# Nanobody mutations against a UPF0033 domain-containing protein

Target, a UPF0033 domain-containing protein from Anaerolineaceae: MSFDSFDAEQDCLGLSCPMVLLKTRSAMKKLEVAQVLKMVTTDPNAVLDVEAWTSGLGHELLGCEQDGDIFTFFIRKNR

Starting nanobody (both chains are numbered sequentially): DVQLVESGGGLVNPGGSLRLSCAASGRTPRILLMGWFRQAPGKEREFVVAINIFGRIYDAVSLEGRFTISRDNAKNTVYLQINSLRPEDTAVYYCASSNRWNSGLVSPPSSFEYWGQGTLVTVSS

Backbone model:
Amino acid sequence: MSFDSFDAEQDCLGLSCPMVLLKTRSAMKKLEVAQVLKMVTTDPNAVLDVEAWTSGLGHELLGCEQDGDIFTFFIRKNR
Amino acid sequence: DVQLVESGGGLVNPGGSLRLSCAASGRTPRILLMGWFRQAPGKEREFVVAINIFGRIYDAVSLEGRFTISRDNAKNTVYLQINSLRPEDTAVYYCASSNRWNSGLVSPPSSFEYWGQGTLVTVSS
Repeated sequence: MSFDSFDAEQDCLGLSCPMVLLKTRSAMKKLEVAQVLKMVTTDPNAVLDVEAWTSGLGHELLGCEQDGDIFTFFIRKNR
Repeated sequence: DVQLVESGGGLVNPGGSLRLSCAASGRTPRILLMGWFRQAPGKEREFVVAINIFGRIYDAVSLEGRFTISRDNAKNTVYLQINSLRPEDTAVYYCASSNRWNSGLVSPPSSFEYWGQGTLVTVSS
């Protein structure tokens, strides 16, 4: 799976929970099924929350990349 | 820029157990994917087990569940518990890590960016 392909981007740099998850949820609501969100965050505590949140709403976490303190998530809307 | 250091290898009798450790160092707050490979003389590096930052475990079916991985995120350290050791488990065991994870296959060595120097496990015959 290439992570260079996404349909929208949500910038959450410098934010902490719950704002990271709230903005990610809002961005996902704007997508059509099968579209992919790229979300970036610096909050390491959000990492576990993102995986659990996407699973709980029936979305799919396609992958994650890390560059120092920056985490990039690729989330596909399944519903 | 991650350095991985394995420890805990040694000589053991068949049926015994060992616990290997792999400590990651450098300026990496958390590592997305960490795992273990092994290489016997004259053979290709073989996938053993991996764990991602979310706690999902990927293991080689051929190893029959004798290899258990655990992770201490606070120390950036993974452990490999090897039980019921057999002479064919004799190999150099390598720790590996990646700053990338995807939901696909993680067993190829190309899935991992950083490698330790290895620790030798010898099971007497």

All structures and binding effects here are computed rather than measured.

## Candidate 1: isoleucine 53 to valine, arginine 100 to serine, serine 103 to isoleucine

When these mutations enter the starting binder, predicted binding declines sharply. No reliable bound arrangement emerges. Originally, Ile53 in CDR2 grazes target Val47 and Leu48, while in CDR3, Arg100 rests against target Glu65 and Ser103 pairs backbones with target Leu62. No single mutation can be blamed.

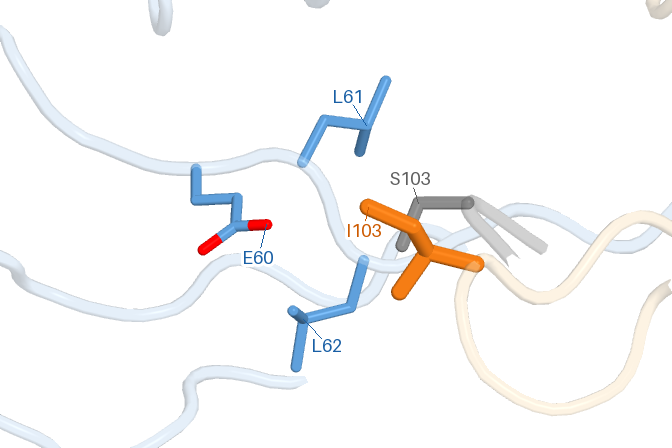
Serine 103 to isoleucine near target Glu60, Leu61 and Leu62, with the old side chain gray, the new orange and the target blue. In every panel, a dashed line is a polar contact in that particular model; the text goes by what most predictions agree on, which may be fewer bonds.

## Candidate 2: proline 29 to serine

Against the incumbent, still the starting design, proline 29 to serine is predicted to give a poorer binder. Pro29 in CDR1 only brushes target Gln66, Gly68 and Asp69, yet the variant cannot be placed confidently. Losing proline's rigidity may unsettle the loop.

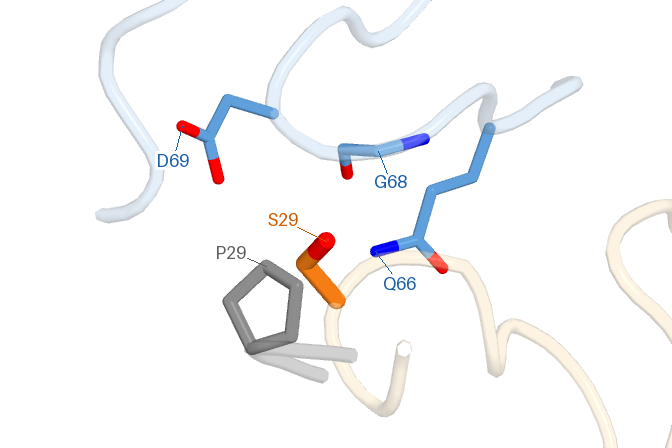
Proline 29 to serine, overlaid on the earlier pose, near target Gln66, Gly68 and Asp69.

## Candidate 3: arginine 30 to threonine, phenylalanine 54 to tyrosine, asparagine 102 to arginine

Incorporating this trio is expected to boost affinity, making it the incumbent. Position 30 trades a hydrogen bond to target Gln66 for contact with target Phe71. Tyr54, in CDR2, still lies against target Glu51 and Leu61, leaves Phe73, and gains contact with Val47 and Leu48, including a hydrogen bond to the Val47 backbone. Arg102 keeps contact with target Phe3 and adds salt bridges to Asp4 and Glu65. The new hydroxyl and positive charge both plausibly help, but neither is isolated.

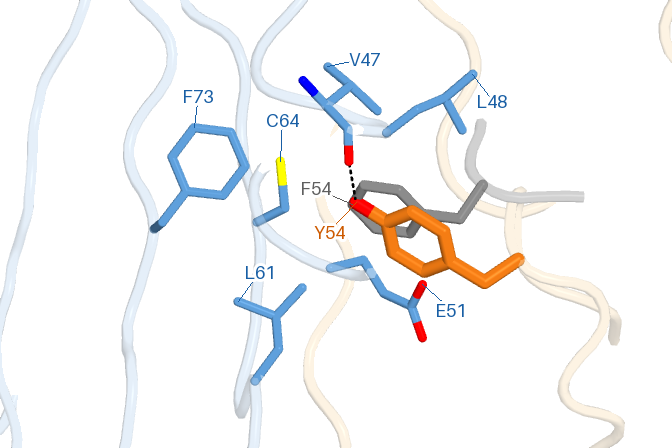
Phenylalanine 54 to tyrosine among target Val47, Leu48, Glu51 and Leu61.

## Candidate 4: threonine 30 to aspartate

The threonine 30 to aspartate variant is predicted to bind far worse. Asp30 leaves target Phe71 and just skims Gln66, while binder Ser103 loses a hydrogen bond to the target's Leu62 backbone. A carboxylate may be unwelcome beside this acidic stretch of the target.

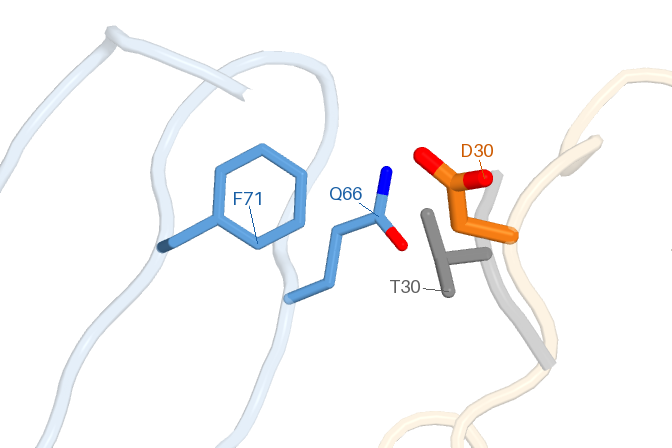
Threonine 30 to aspartate beside target Gln66 and Phe71.

## Candidate 5: proline 29 to valine, tyrosine 54 to threonine, arginine 100 to histidine, glycine 104 to threonine

Checked in silico, this set looks like a major downgrade. No dependable pose remains. Binder Pro29 and Gly104 have no steady contacts to lose, so the likelier costs are Tyr54's hold on the target helix and Arg100's salt bridge to target Glu65.

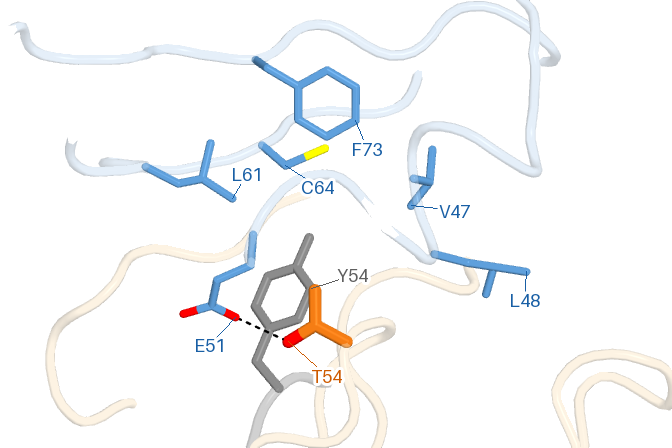
Tyrosine 54 to threonine among target Val47, Leu48, Glu51 and Leu61.

## Candidate 6: isoleucine 53 to valine, tyrosine 54 to alanine, arginine 100 to phenylalanine, arginine 102 to alanine

For predicted binding, this combination is strongly detrimental. The complex becomes uncertain. The mutations shorten Ile53 beside target Val47, strip away Tyr54's ring and hydroxyl, and remove the charges that pair with target Asp4 and Glu65. Any of these losses could contribute.

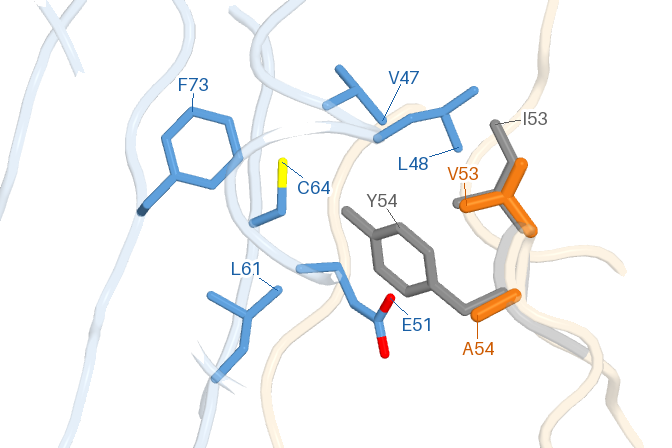
Tyrosine 54 to alanine and isoleucine 53 to valine, overlaid on the earlier pose, near target Val47, Leu48 and Glu51.

## Candidate 7: proline 29 to serine

When proline 29 to serine is introduced into the current incumbent, predicted binding improves, and the mutation is kept. Ser29 only grazes target Gln66, where proline made no steady contact. Binder Leu105 gains contact with target Phe3, but Tyr54 leaves target Leu48, Arg100 loses its salt bridge and Ser103 loses a hydrogen bond. These contacts do not explain the gain. The reversal from candidate 2 suggests that loop flexibility helps or hurts depending on the surrounding sequence.

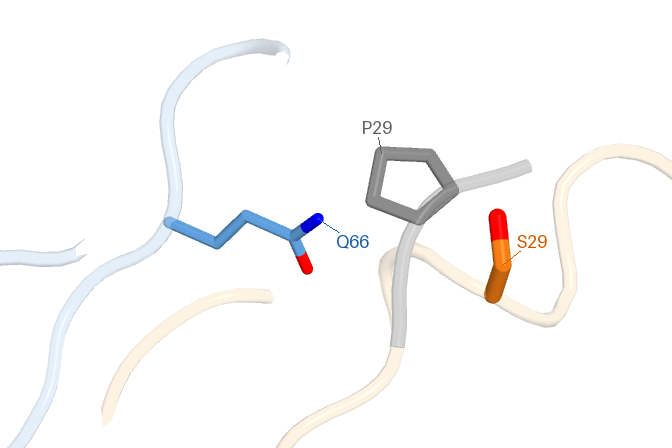
Proline 29 to serine beside target Gln66.

## Candidate 8: isoleucine 53 to asparagine

Against the incumbent, isoleucine 53 to asparagine is predicted to give a better binder, and it carries forward. Neither side chain steadily touches the target here. Binder Ser103 regains its hydrogen bond to the target's Leu62 backbone, so the benefit may be indirect.

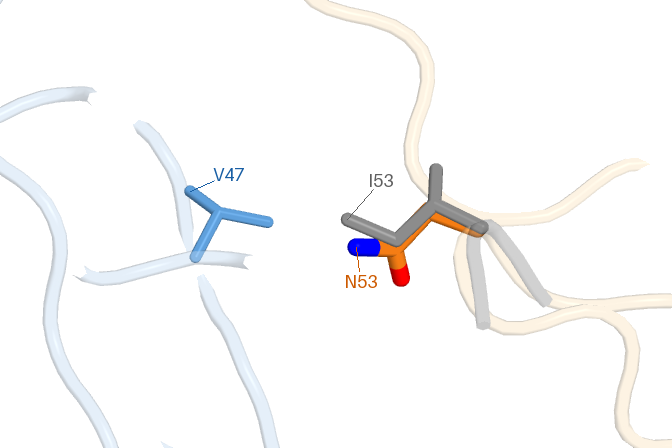
Isoleucine 53 to asparagine near target Val47.

## Candidate 9: leucine 32 to phenylalanine, asparagine 99 to lysine, arginine 100 to tyrosine, glycine 104 to phenylalanine

Incorporating these mutations is expected to reduce affinity greatly. The binder finds no convincing placement. In the incumbent, Leu32 lies along target Cys64, Glu65 and Gln66, Asn99 pairs backbones with Gln66, Arg100 meets Phe3 and Glu65, and Gly104 brushes Met1. The added aromatic rings may crowd this surface.

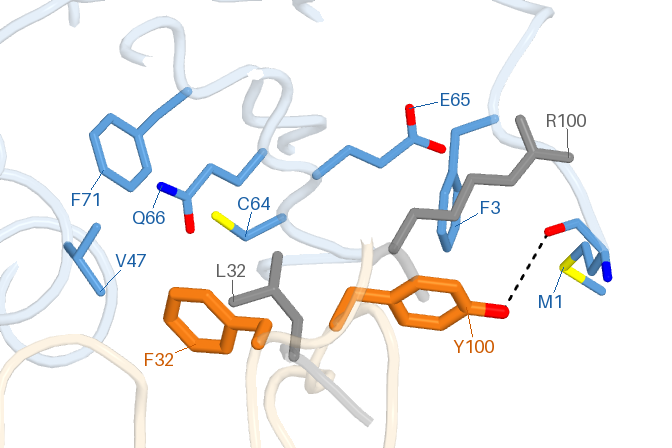
Arginine 100 to tyrosine and leucine 32 to phenylalanine near target Phe3, Cys64, Glu65 and Gln66.

## Candidate 10: arginine 100 to tyrosine

The arginine 100 to tyrosine variant is modelled as binding worse. Tyr100 keeps contact with target Glu65 but loses Phe3. Binder Arg102 loses hydrogen bonds to the backbone of target Phe3 and Ser5, and Ser103 trades one to target Leu62 for packing. A rigid, neutral ring seems a poor substitute for a flexible cation here.

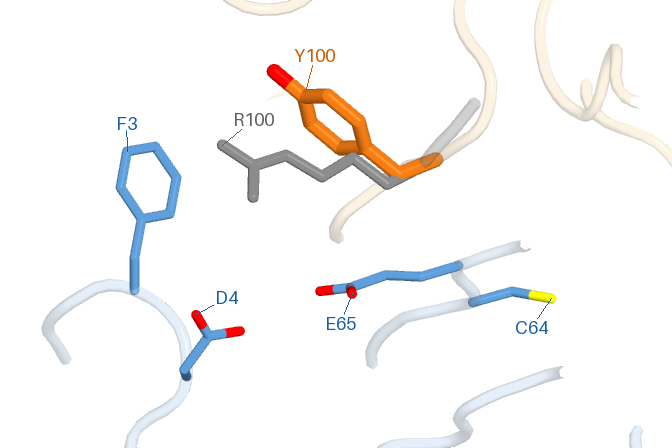
Arginine 100 to tyrosine near target Phe3, Asp4 and Glu65.

## Candidate 11: arginine 100 to alanine

Checked in silico, arginine 100 to alanine looks like a downgrade. Ala100 also keeps target Glu65 and loses Phe3. Binder Arg102 gains salt bridges to target Asp4 and Glu65 and contact with Phe74, but gives up its Phe3 packing and its bond to the Ser5 backbone. Since both large and small replacements fall short, arginine's reach and charge probably matter.

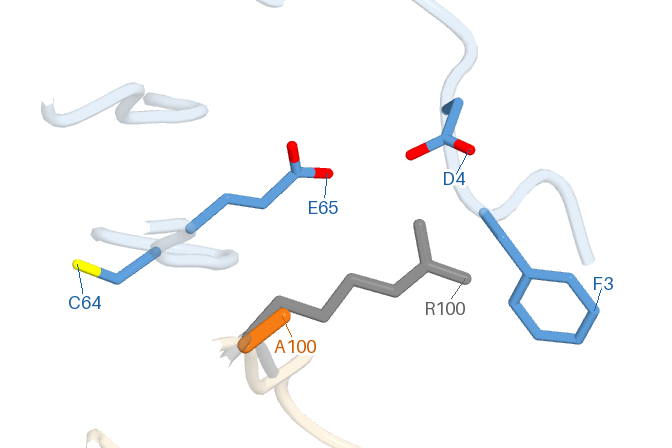
Arginine 100 to alanine near target Phe3, Asp4 and Glu65.

## Candidate 12: threonine 30 to alanine, leucine 32 to isoleucine, tyrosine 54 to phenylalanine, asparagine 99 to valine

For predicted binding, this group is highly detrimental. No pose is trustworthy. Thr30 now only skims target Gln66, but Phe54 lacks the hydroxyl suited to bonding with target Val47. The beta-branched Ile32 and Val99 may also fit poorly along the target strand from Cys64 to Gln66.

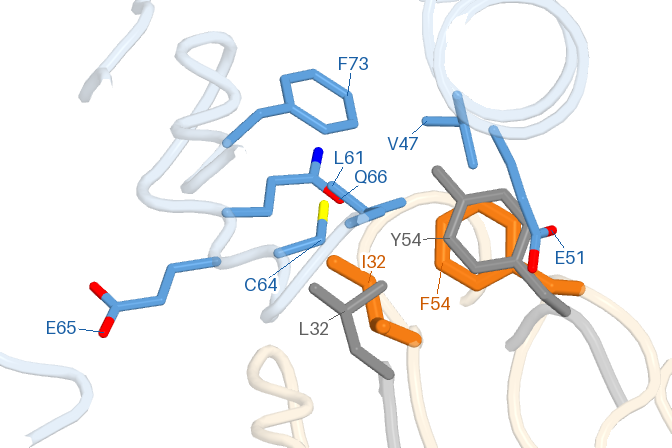
Tyrosine 54 to phenylalanine and leucine 32 to isoleucine near target Val47, Glu51, Cys64 and Gln66.

## Candidate 13: asparagine 99 to arginine, arginine 102 to leucine, serine 103 to lysine, phenylalanine 112 to tyrosine

When these CDR3 mutations are introduced, predicted binding improves, giving a new incumbent. Leu102 gives up arginine's hydrogen bonds to target Phe3 and Ser5 and nestles among Met1, Ser2, Phe3, Leu62 and Phe74, a largely hydrophobic patch. Lys103 forms a salt bridge with target Glu60, though it sits near the like-charged Arg76.

Arg99 and Lys103 preserve the backbone pairing with target Gln66 and Leu62, and Arg100 recovers its salt bridge to Glu65. Position 112 makes no steady contact before or after. The credit belongs to the set.

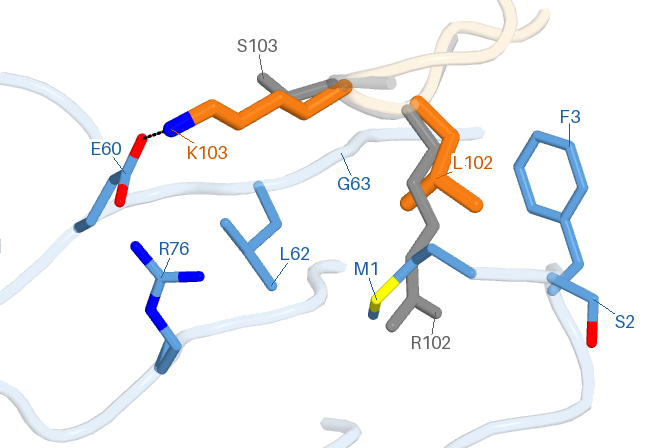
Arginine 102 to leucine and serine 103 to lysine near target Phe3, Glu60, Leu62 and Arg76.

## Candidate 14: leucine 102 to histidine

Against the incumbent, leucine 102 to histidine is predicted to give a poorer binder. His102 touches target Phe3 and Gly63 but loses Met1, Ser2, Leu62 and Phe74. A new salt bridge from binder Arg99 to target Asp67 does not compensate. The polar ring appears to fill the patch less well than leucine.

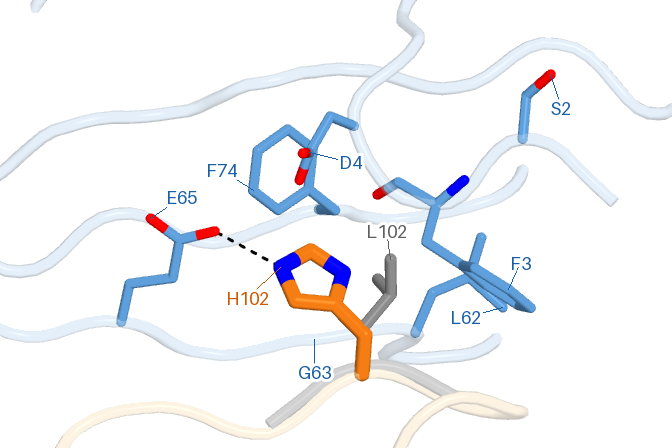
Leucine 102 to histidine near target Phe3, Leu62, Gly63 and Phe74.

## Candidate 15: threonine 30 to glycine, tyrosine 54 to glutamine, arginine 100 to lysine

Incorporating this trio is expected to reduce affinity steeply. Gly30 grazes target Gln66 as threonine does. Gln54 hydrogen-bonds to the backbone of target Val47 and Glu51 and keeps contact with Leu61, but has no ring. Lys100 retains its charge yet loses the salt bridge to target Glu65. Binder Leu102 and Leu105 also lose target Phe74 and Phe3, respectively. Extra hydrogen bonding apparently cannot offset these combined changes.

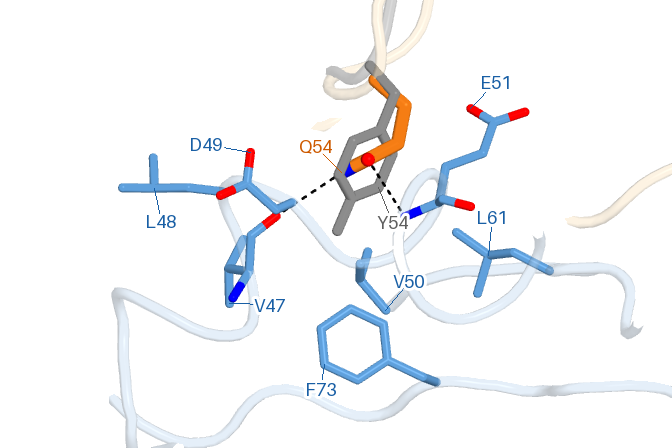
Tyrosine 54 to glutamine among target Val47, Val50, Glu51 and Leu61.

## Candidate 16: arginine 56 to lysine

The arginine 56 to lysine variant is predicted to bind about the same, and the incumbent stays. Arg56 in CDR2 forms a salt bridge with target Glu51, whereas Lys56 makes no steady contact. That bridge seems to contribute little.

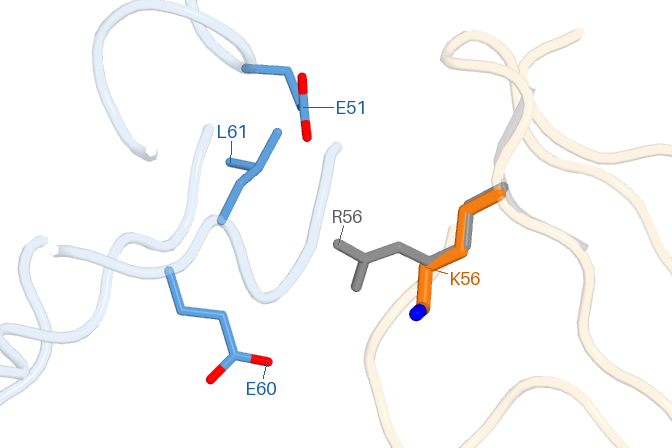
Arginine 56 to lysine near target Glu51, Glu60 and Leu61.

## What the predictions favor

Candidate 13 is the best design overall, predicted to bind far better than the start. It carries Ser29, Thr30, Asn53, Tyr54, Arg99, Leu102, Lys103 and Tyr112.

Final sequence: DVQLVESGGGLVNPGGSLRLSCAASGRTSTILLMGWFRQAPGKEREFVVAINNYGRIYDAVSLEGRFTISRDNAKNTVYLQINSLRPEDTAVYYCASSRRWLKGLVSPPSSYEYWGQGTLVTVSS

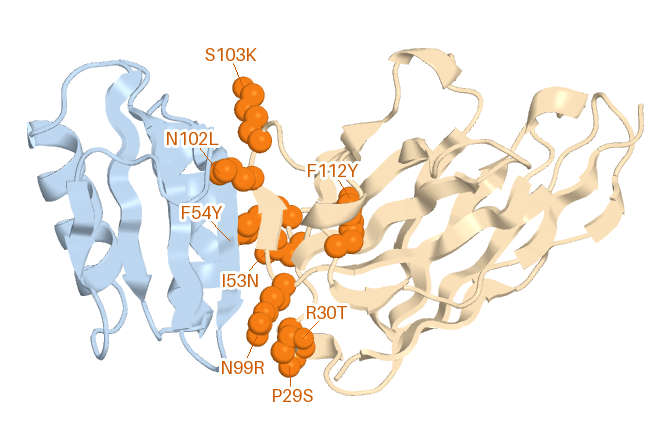
The final complex, with the target pale blue, the binder pale orange and side chains that differ from the start as orange spheres.

The predictions favor a CDR3 that runs along the target's strand, with binder Arg99, Trp101 and Lys103 pairing backbones with target Gln66, Cys64 and Leu62. Binder Leu32 and the Trp101 ring cover the same strand. Leucine at 102 suits the hydrophobic patch around target Phe3, Leu62 and Phe74, with Leu105 also meeting Phe3.

Positive side chains suit the neighboring acids: arginine at 100 for target Glu65 and, less certainly, lysine at 103 for Glu60. Tyrosine at 54 offers both a ring for target Glu51 and Leu61 and a hydrogen bond to the Val47 backbone, although it is never tested alone. Ser29 and Asn53 seem to help indirectly, serine only in the later background, and position 56 tolerates lysine.

The predictions argue against aspartate at 30, tyrosine or alanine at 100, and histidine at 102. Every combination that replaces Tyr54 or Leu32 also fares badly, so both are worth keeping.